# Shaping a minibinder for an archaeal PspA-associated domain

The target is an archaeal protein containing a PspA-associated domain, and the sequence used may cover only part of it. Its binding site combines strands, loops and a helix, which a 77-residue minibinder approaches mainly through helices 3 and 4.

Target sequence: MVRVCMARIKGKGKGKGKSKGKRGKKRKMMKEERIVVRLMGEGQYYIDKDTLKEVNRIDNQMVKMLSDEKVDEHAVMESIAAMRILVKSKGKRVKDDIIIPSHIIIPATDMTVEEAREVFKGEGIVPEDILD

Starting binder: GDEELEKLLLETMVANGMDEDVAKEVTKFAMKLKKQGKTPSFIFYKAFQLHGKLALERGLLIPDGAVFEAYIAFLNN

Structure prediction before any mutation:
């Protein structure tokens, strides 16, 4: 019976249409919050909240490290690389043809220390409003 | 030269869905940073931020990949 009448329902699209509504009320359809991260030079990845917390920890360590007058450039670039590896290993690649904005951008390691100081200041690269 | 690069970045952004007026502003900003000797990663990190700001302010879609493709084009030239 289920001879794919379901395949014929495509014009029905009736469910509760997605609302273009206000923020704050949209959370009810998400089972796991997914954050979109762009790795400069590689692509976009979905990550879950636990991975976001790990990324945020490294971000905070970098903000602290880069606020010091003396900073080990190697340690800075290794921390950027570590964030990128974490996202690649625990994230799911977004197909390149999907148009979706990124919540977070992680730079590449060709950045100078002085440029990194500007990028990793204040809250760093992880916005406070996407953290719990 | 820089004129050819600027044209390539603009065309790449627009071809990948960025609003043309936004793409002109983002491209001009990227070229300004290039003249200051900034690294490609820094240039395009800041370009992404500017794109998001302008698109949000103007009620436009944010085709995040347009800045990414311009970055790749930049690296190859």
């Amino acid at each position: 019976m289920v001879r794919v009448c379901m395949a014929r329902i495509k014009g029905k699209g009736k469910g509760k249409g997605k609302s273009k509504g206000k923020r704050g009320k949209k959370r009810k359809m998400m089972k796991e919050e997914r954050i979109v991260v762009r790795l400069m030079g590689e692509g976009q990845y979905y990550i879950d909240k636990d991975t976001l917390k790990e990324v945020n920890r490294i971000d905070n360590q970098m903000v602290k490290m880069l606020s010091d007058e003396k900073v080990d450039e190697h340690a800075v670039m290794e921390s950027i690389a570590a964030m990128r590896i974490l996202v690649k290993s625990k994230g799911k690649r977004v197909k390149d043809d999907i148009i979706i904005p990124s919540h977070i951008i992680i730079p590449a390691t060709d950045m100078t220390v002085e440029e990194a100081r500007e990028v990793f200041k204040g809250e760093g690269i992880v916005p406070e409003d996407i953290l719990d | 030269g820089d004129e050819e690069l600027e044209k390539l970045l603009l065309e790449t952004m627009v071809a990948n869905g960025m609003d043309e007026d936004v793409a002109k502003e983002v491209t001009k900003f990227a070229m300004k940073l290039k003249k200051q000797g900034k690294t490609p990663s820094f240039i395009f990190y800041k370009a992404f931020q500017l794109h998001g700001k302008l698109a949000l302010e103007r009620g436009l879609l944010i085709p995040d990949g347009a800045v990414f493709e311009a970055y790749i084009a930049f690296l190859n030239n």

All structures and binding outcomes here are computed, and none has been checked by experiment. Each variant introduces mutations into the incumbent, the best binder so far, and is compared with it.

## Variant 1

Problem: Binder Phe48, in helix 3, rests on target Ile105, while Gly65, in helix 4, grazes target Arg38. Could Phe48Tyr/Gly65Tyr weaken the predicted interaction?

Solution: Unlikely; it should strengthen it, and this variant becomes the incumbent. In a shifted pose, Tyr48 lies against target Arg38, Met40 and Ile105 and hydrogen-bonds to Arg38. Tyr65 only brushes target Arg38 and Asp96. Broader coverage may help, but neither mutation is tested alone.

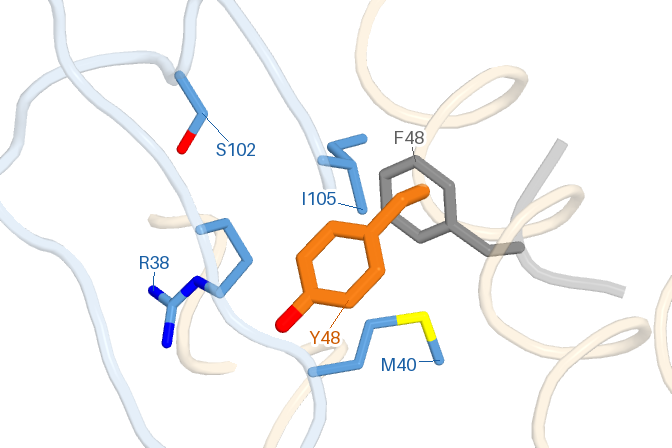
Phe48Tyr, with the old side chain gray, the new one orange, and target Arg38, Met40, Ser102 and Ile105 blue. Only one of the repeated predictions is pictured each time, with dashes for its possible hydrogen bonds; the discussion ignores those that don't recur across predictions.

## Variant 2

Problem: Tyr71, in binder helix 4, covers target loop residues Met40 and Gly41. Is Tyr71Arg predicted to bind less well than the incumbent?

Solution: Yes, less well. The pose moves, Arg71 merely skims both residues, and binder Phe68 leaves target Gly41. A flat ring probably suits this loop better than a flexible, charged chain.

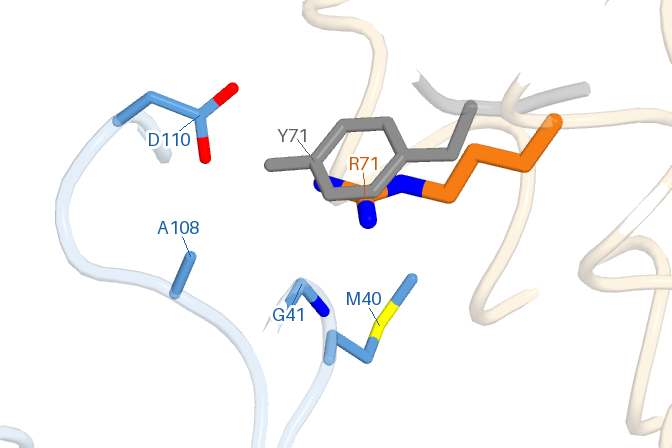
Tyr71Arg near target Met40 and Gly41.

## Variant 3

Problem: Binder Phe44, in helix 3, grazes target Met40, and loop residue Leu61 grazes target Ile99. In what direction, if any, would Phe44Leu/Leu61Asp move predicted binding?

Solution: Downward. Leu44 settles against target Met40, but Asp61 finds no steady partner, and the altered pose pulls binder Tyr71 off its loop. That loss may outweigh a new salt bridge between binder Lys38 and target Glu118.

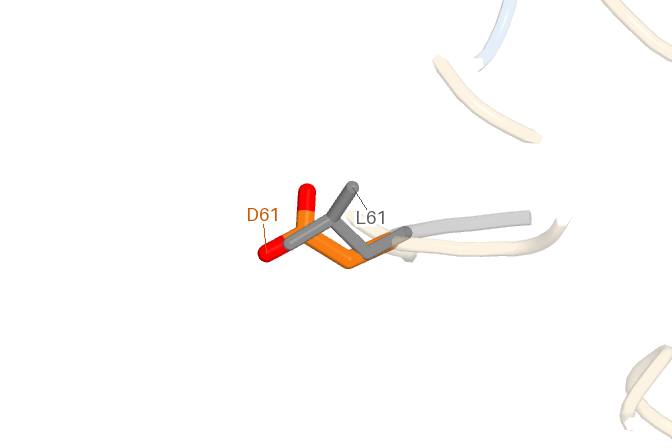
Leu61Asp, with the old binder laid onto the new pose and no target residue close enough to draw.

## Variant 4

Problem: Asp64, in binder helix 4, forms a salt bridge with target Arg38 and hydrogen bonds with Gln44 and Ser102. Binder Tyr71 covers target Met40 and Gly41. Should Asp64His/Tyr71Val weaken or strengthen the modelled grip?

Solution: It weakens it greatly. The binder shifts, His64 only brushes target Ile99, and Val71 has no lasting contact. Losing a polar anchor and a ring together probably explains the drop.

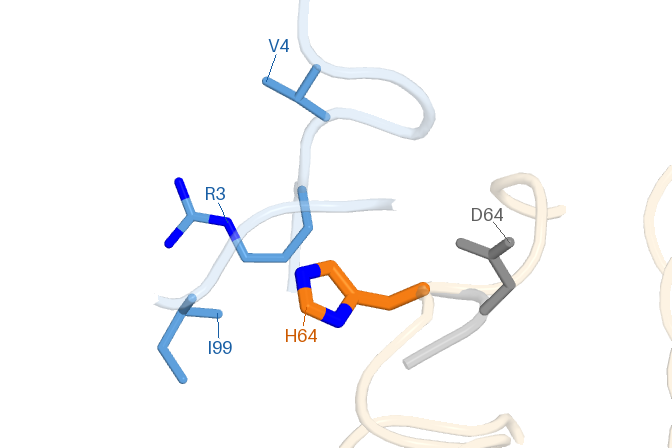
Asp64His near target Arg3, Val4 and Ile99, with the old binder laid onto the new pose.

## Variant 5

Problem: Phe68, in binder helix 4, lies against target Gly41 and Glu42. Could Phe68Tyr weaken the predicted interaction?

Solution: Unlikely; it should stay similar, and the incumbent remains. Tyr68 rests on target Arg38 and Gly41, and its hydroxyl apparently adds no hydrogen bond.

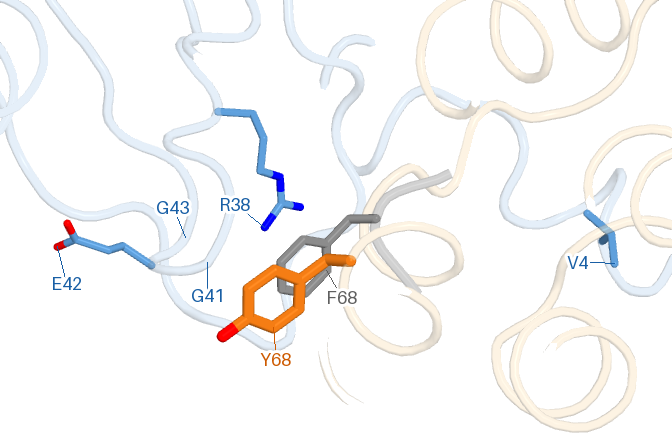
Phe68Tyr beside target Arg38, Gly41 and Glu42.

## Variant 6

Problem: Tyr45, in binder helix 3, nestles among target Met40, Ile105, Pro107 and Val119. Is Tyr45Asp predicted to bind less well?

Solution: Yes, far less well. No reliable binding arrangement emerges. Aspartate probably leaves this hydrophobic patch unfilled, and its charge would be costly to bury.

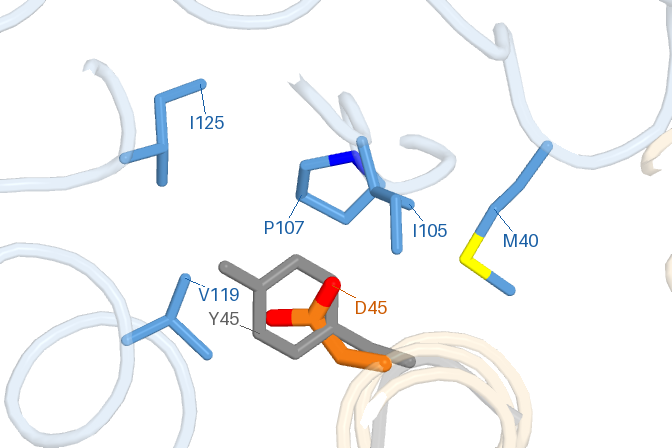
Tyr45Asp laid onto the earlier pose, among target Met40, Ile105, Pro107 and Val119.

## Variant 7

Problem: Binder loop residue Thr39 touches target Met111 and hydrogen-bonds to Glu115. Binder Pro40 grazes target Asp110, and Tyr45 fills the hydrophobic patch. Which way, if any, would Thr39His/Pro40Lys/Tyr45Arg move predicted binding?

Solution: Sharply downward. The binder cannot be placed with confidence. A charge at position 45 is again a plausible cause, though the other mutations may contribute.

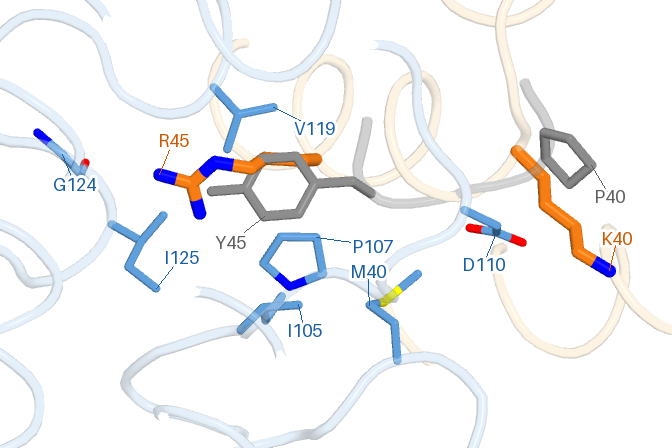
Tyr45Arg and Pro40Lys near target Met40, Ile105, Pro107, Asp110 and Val119.

## Variant 8

Problem: Pro40, in binder helix 3, skims target Asp110, while binder Asp64 bonds with target Arg38, Gln44 and Ser102. Does Pro40Lys/Asp64Gly loosen or tighten the modelled grip?

Solution: It loosens it. Lys40 has no stable contact, Gly64 only grazes target Arg38, and binder Tyr45 leaves target Met40. The missing carboxylate is a likely factor, although it is not isolated.

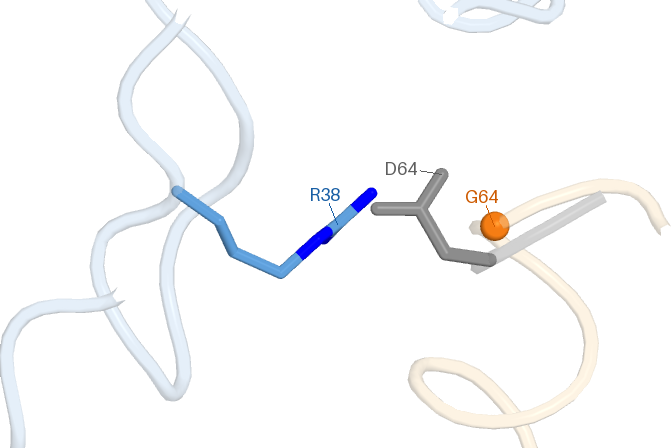
Asp64Gly beside target Arg38, with the old binder laid onto the new pose.

## Variant 9

Problem: Binder Phe68 touches target Gly41 and Glu42, and binder Tyr71 touches target Met40 and Gly41. Could Phe68Trp/Tyr71Ile weaken the predicted interaction?

Solution: Yes, it likely does. The pose changes and neither new side chain holds a contact, though binder Phe44 reaches target Arg38 and Met40. Hydrophobicity alone seems insufficient at this loop.

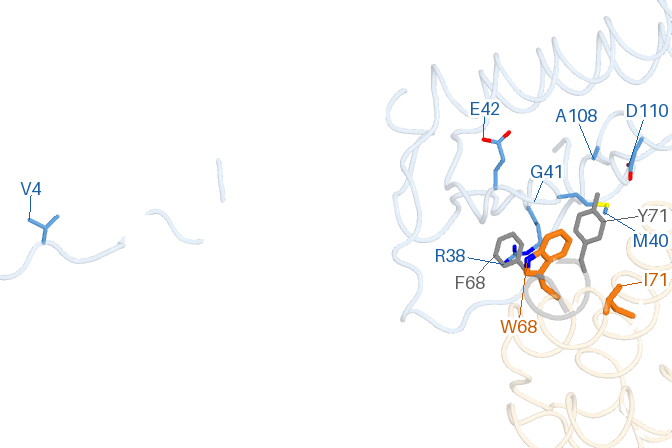
Phe68Trp and Tyr71Ile near target Arg38, Met40, Gly41 and Glu42.

## Variant 10

Problem: Asn16, in binder helix 1, brushes target Lys10. Phe42, in helix 3, sits against target Met111, Glu115, Glu118 and Val119, and Tyr71 covers target Met40 and Gly41. Is Asn16Gly/Phe42Ser/Tyr71Gln predicted to bind less well?

Solution: Yes, much less well. Gly16 has no steady contact, Ser42 keeps only target Glu115, and Gln71 just skims its loop. Removing both rings probably sacrifices considerable packing.

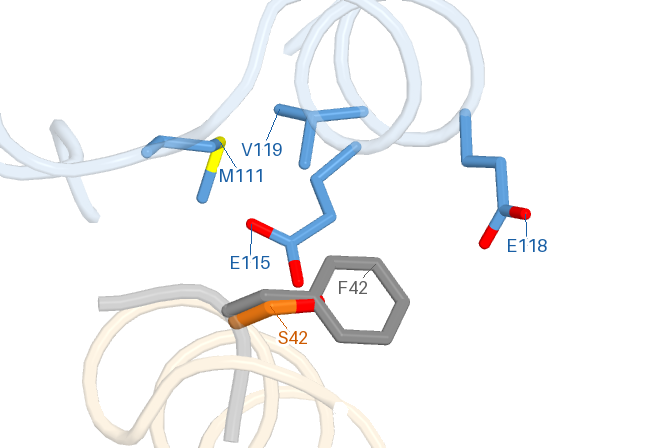
Phe42Ser facing target Met111, Glu115, Glu118 and Val119.

## Variant 11

Problem: Binder Tyr48 touches target Arg38, Met40 and Ile105 and hydrogen-bonds to Arg38. In what direction, if any, would Tyr48Ile move predicted binding?

Solution: Upward, giving a new incumbent. Ile48 keeps only target Ile105, so its own contacts do not explain the gain. The shifted pose may: binder Ser41 adds a backbone hydrogen bond to target Asp110, and binder Phe68 reaches target Ile105.

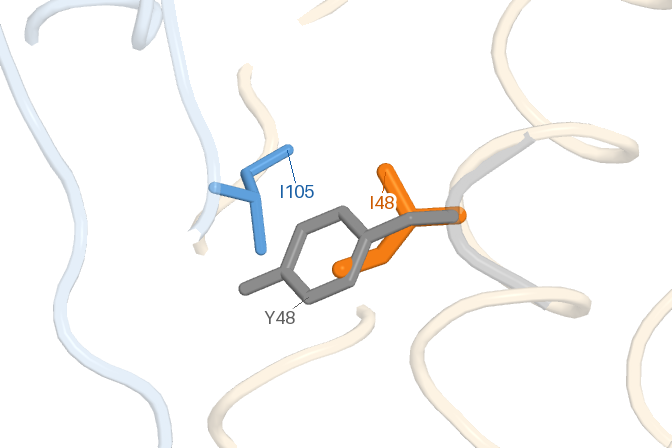
Tyr48Ile beside target Ile105, with the old binder laid onto the new pose.

## Variant 12

Problem: Binder Phe68 now leans on target Arg38, Met40 and Ile105. Should Phe68Glu weaken or strengthen the modelled grip?

Solution: It strengthens it, and the mutation is kept. Glu68 forms a salt bridge with target Arg38 and hydrogen bonds to the backbone of Gly41 and Glu42. A carboxylate apparently satisfies polar groups that the rings tried here do not.

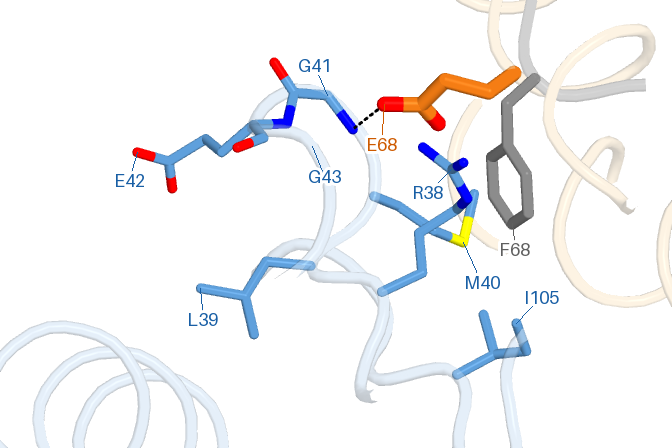
Phe68Glu with target Arg38, Met40, Gly41 and Glu42.

## Variant 13

Problem: Binder Ile48 touches target Ile105, loop residue Pro63 touches target Ile99, and Asp64 bonds with target Arg38 and Ser102. Could Ile48Phe/Pro63Met/Asp64Glu weaken the predicted interaction?

Solution: Unlikely; it should strengthen it, and all three carry forward. Phe48 spans target Arg38, Met40 and Ile105, while Met63 stays on Ile99. Glu64 retains the bonds and also reaches target Gln44 and Pro101. Longer reach and fuller packing may both help, but their contributions cannot be separated.

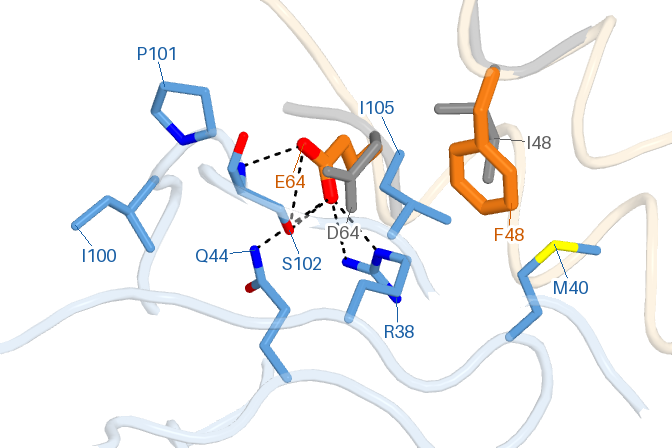
Asp64Glu and Ile48Phe with target Arg38, Met40, Gln44, Ser102 and Ile105, the old binder laid onto the new pose.

## Variant 14

Problem: Ala15, in binder helix 1, has no regular target contact, while loop residue Ile62 rests on target Pro101. Is Ala15Phe/Ile62Arg predicted to bind less well?

Solution: No, about as well, so the incumbent stays. Phe15 remains unengaged. Arg62 keeps target Pro101 and hydrogen-bonds to the Ser102 backbone, without evident benefit.

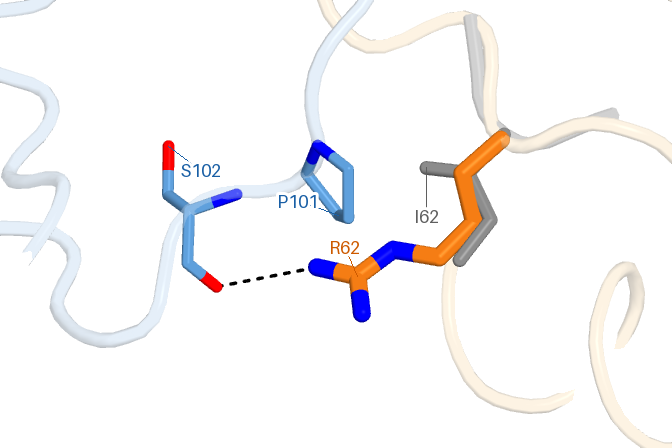
Ile62Arg beside target Pro101 and Ser102.

## Variant 15

Problem: Binder Tyr65 lies against target Asp96. Which way, if any, would Tyr65Phe move predicted binding?

Solution: It stays essentially put, as does the incumbent. Phe65 only grazes target Arg38, suggesting that the hydroxyl and the Asp96 contact matter little.

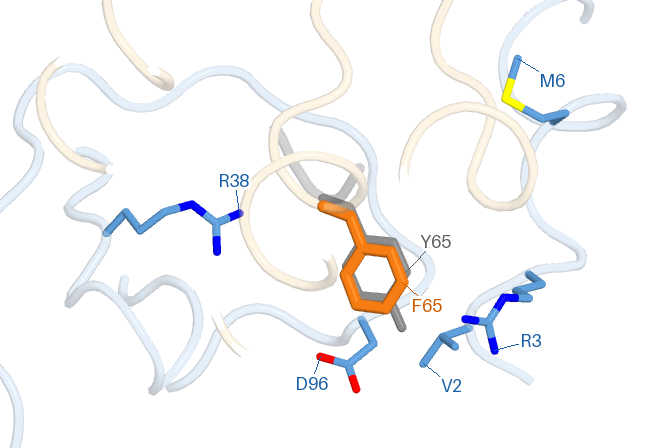
Tyr65Phe near target Arg38 and Asp96.

## Variant 16

Problem: Binder Glu64 pairs with target Arg38, hydrogen-bonds to Gln44 and Ser102, and touches Pro101. Does Glu64Lys loosen or tighten the modelled grip?

Solution: It loosens it severely. Lys64 keeps a hydrogen bond to the target Ser102 backbone and meets Ile105, but the salt bridge disappears, along with packing by binder Ile62 and Met63. Target Arg38 probably repels the reversed charge.

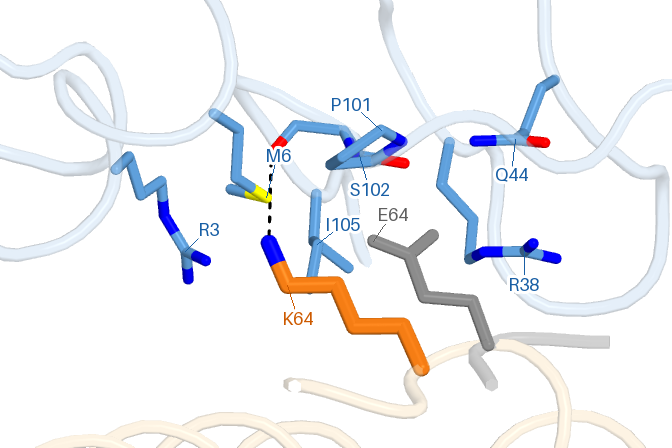
Glu64Lys near target Arg38, Gln44, Ser102 and Ile105.

## Variant 17

Problem: Glu69, in binder helix 4, has no persistent target contact. Could Glu69Arg weaken the predicted interaction?

Solution: Unlikely; it should stay similar, and the incumbent is retained. Arg69 also lacks a partner, which probably makes this charge reversal harmless.

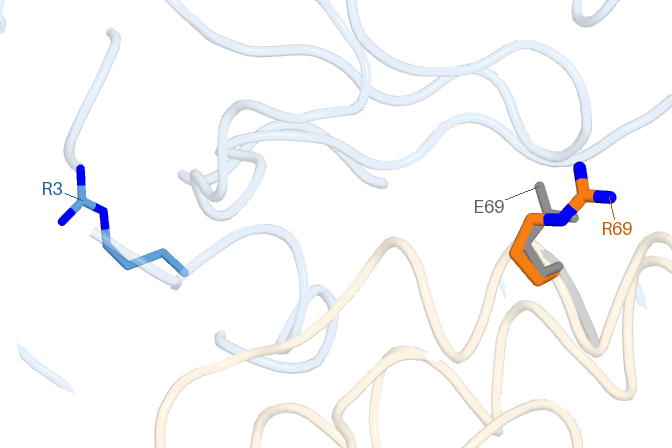
Glu69Arg near target Arg3.

## Variant 18

Problem: Binder Glu64 bonds with target Arg38, Gln44 and Ser102, while binder Glu69 is unengaged. Is Glu64Ser/Glu69Pro predicted to bind less well?

Solution: Yes, far less well. Ser64 only brushes target Arg38, Gln44 and Ile100, and Pro69 finds no partner. Serine lacks glutamate's charge and reach, and proline may also disturb helix 4.

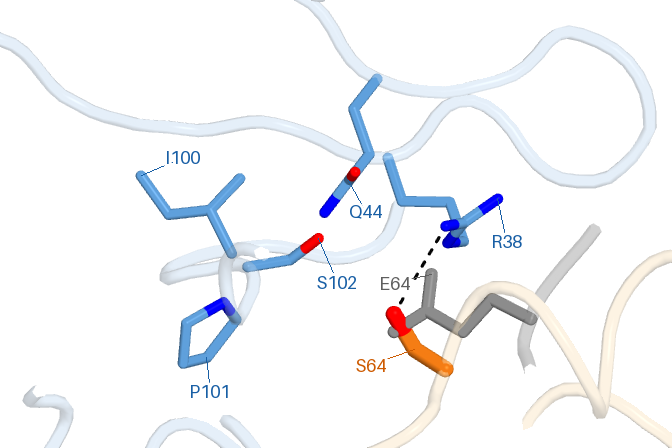
Glu64Ser near target Arg38, Gln44, Ile100 and Ser102.

## Variant 19

Problem: Ser41, in binder helix 3, hydrogen-bonds to target Asp110 and the Ala108 backbone, and touches Met111. In what direction, if any, would Ser41Arg move predicted binding?

Solution: Steeply downward. Arg41 merely rests on target Ala108, and binder Thr39 loses its packing against target Asp110 and Met111. Despite the nearby acid, arginine is probably too large for this snug site.

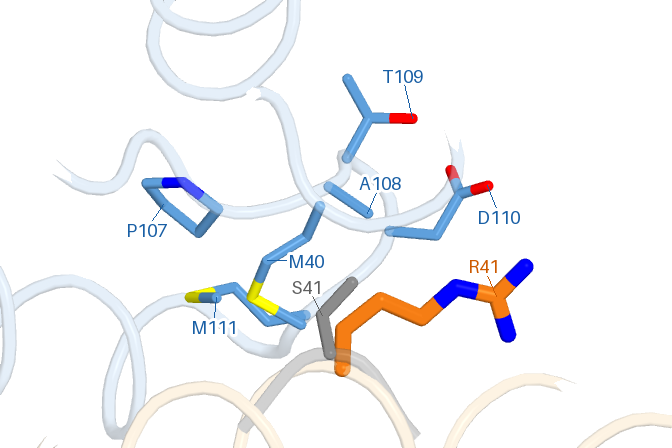
Ser41Arg beside target Ala108, Asp110 and Met111.

## The resulting binder

Variant 13 is the overall best, with a confidently modelled interface and far better predicted binding than the start. It carries Pro63Met/Asp64Glu/Gly65Tyr/Phe68Glu, with position 48 back at phenylalanine.

Final binder: GDEELEKLLLETMVANGMDEDVAKEVTKFAMKLKKQGKTPSFIFYKAFQLHGKLALERGLLIMEYAVEEAYIAFLNN

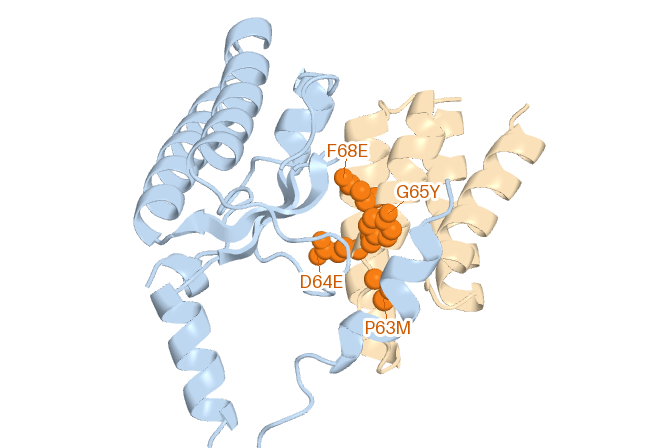
The final complex, with the target pale blue, the binder pale orange, and side chains that differ from the start as orange spheres.

## What this target wants

The predictions favor acidic residues at binder positions 64 and 68. Both glutamates pair with target Arg38, with Glu64 also bonding to target Gln44 and Ser102, and Glu68 to the target backbone from Gly41 to Gly43.

They also favor aromatic rings at binder position 45, on the hydrophobic patch, at 71, over target Met40 and Gly41, and probably at 42, against target Met111 and Val119. Position 48 suits a hydrophobic side chain touching target Ile105, though the best shape seems to depend on its neighbors.

Small, polar Ser41 fits the target loop around Asp110. Binder Thr39 hydrogen-bonds to target Glu115 and binder Lys46 pairs with target Glu118, but neither is tested alone. Binder positions 15, 62, 65 and 69 tolerate some substitutions.

The predictions argue against charge at binder position 45, bulk at 41, losing the acid at 64, and giving up the ring at 71.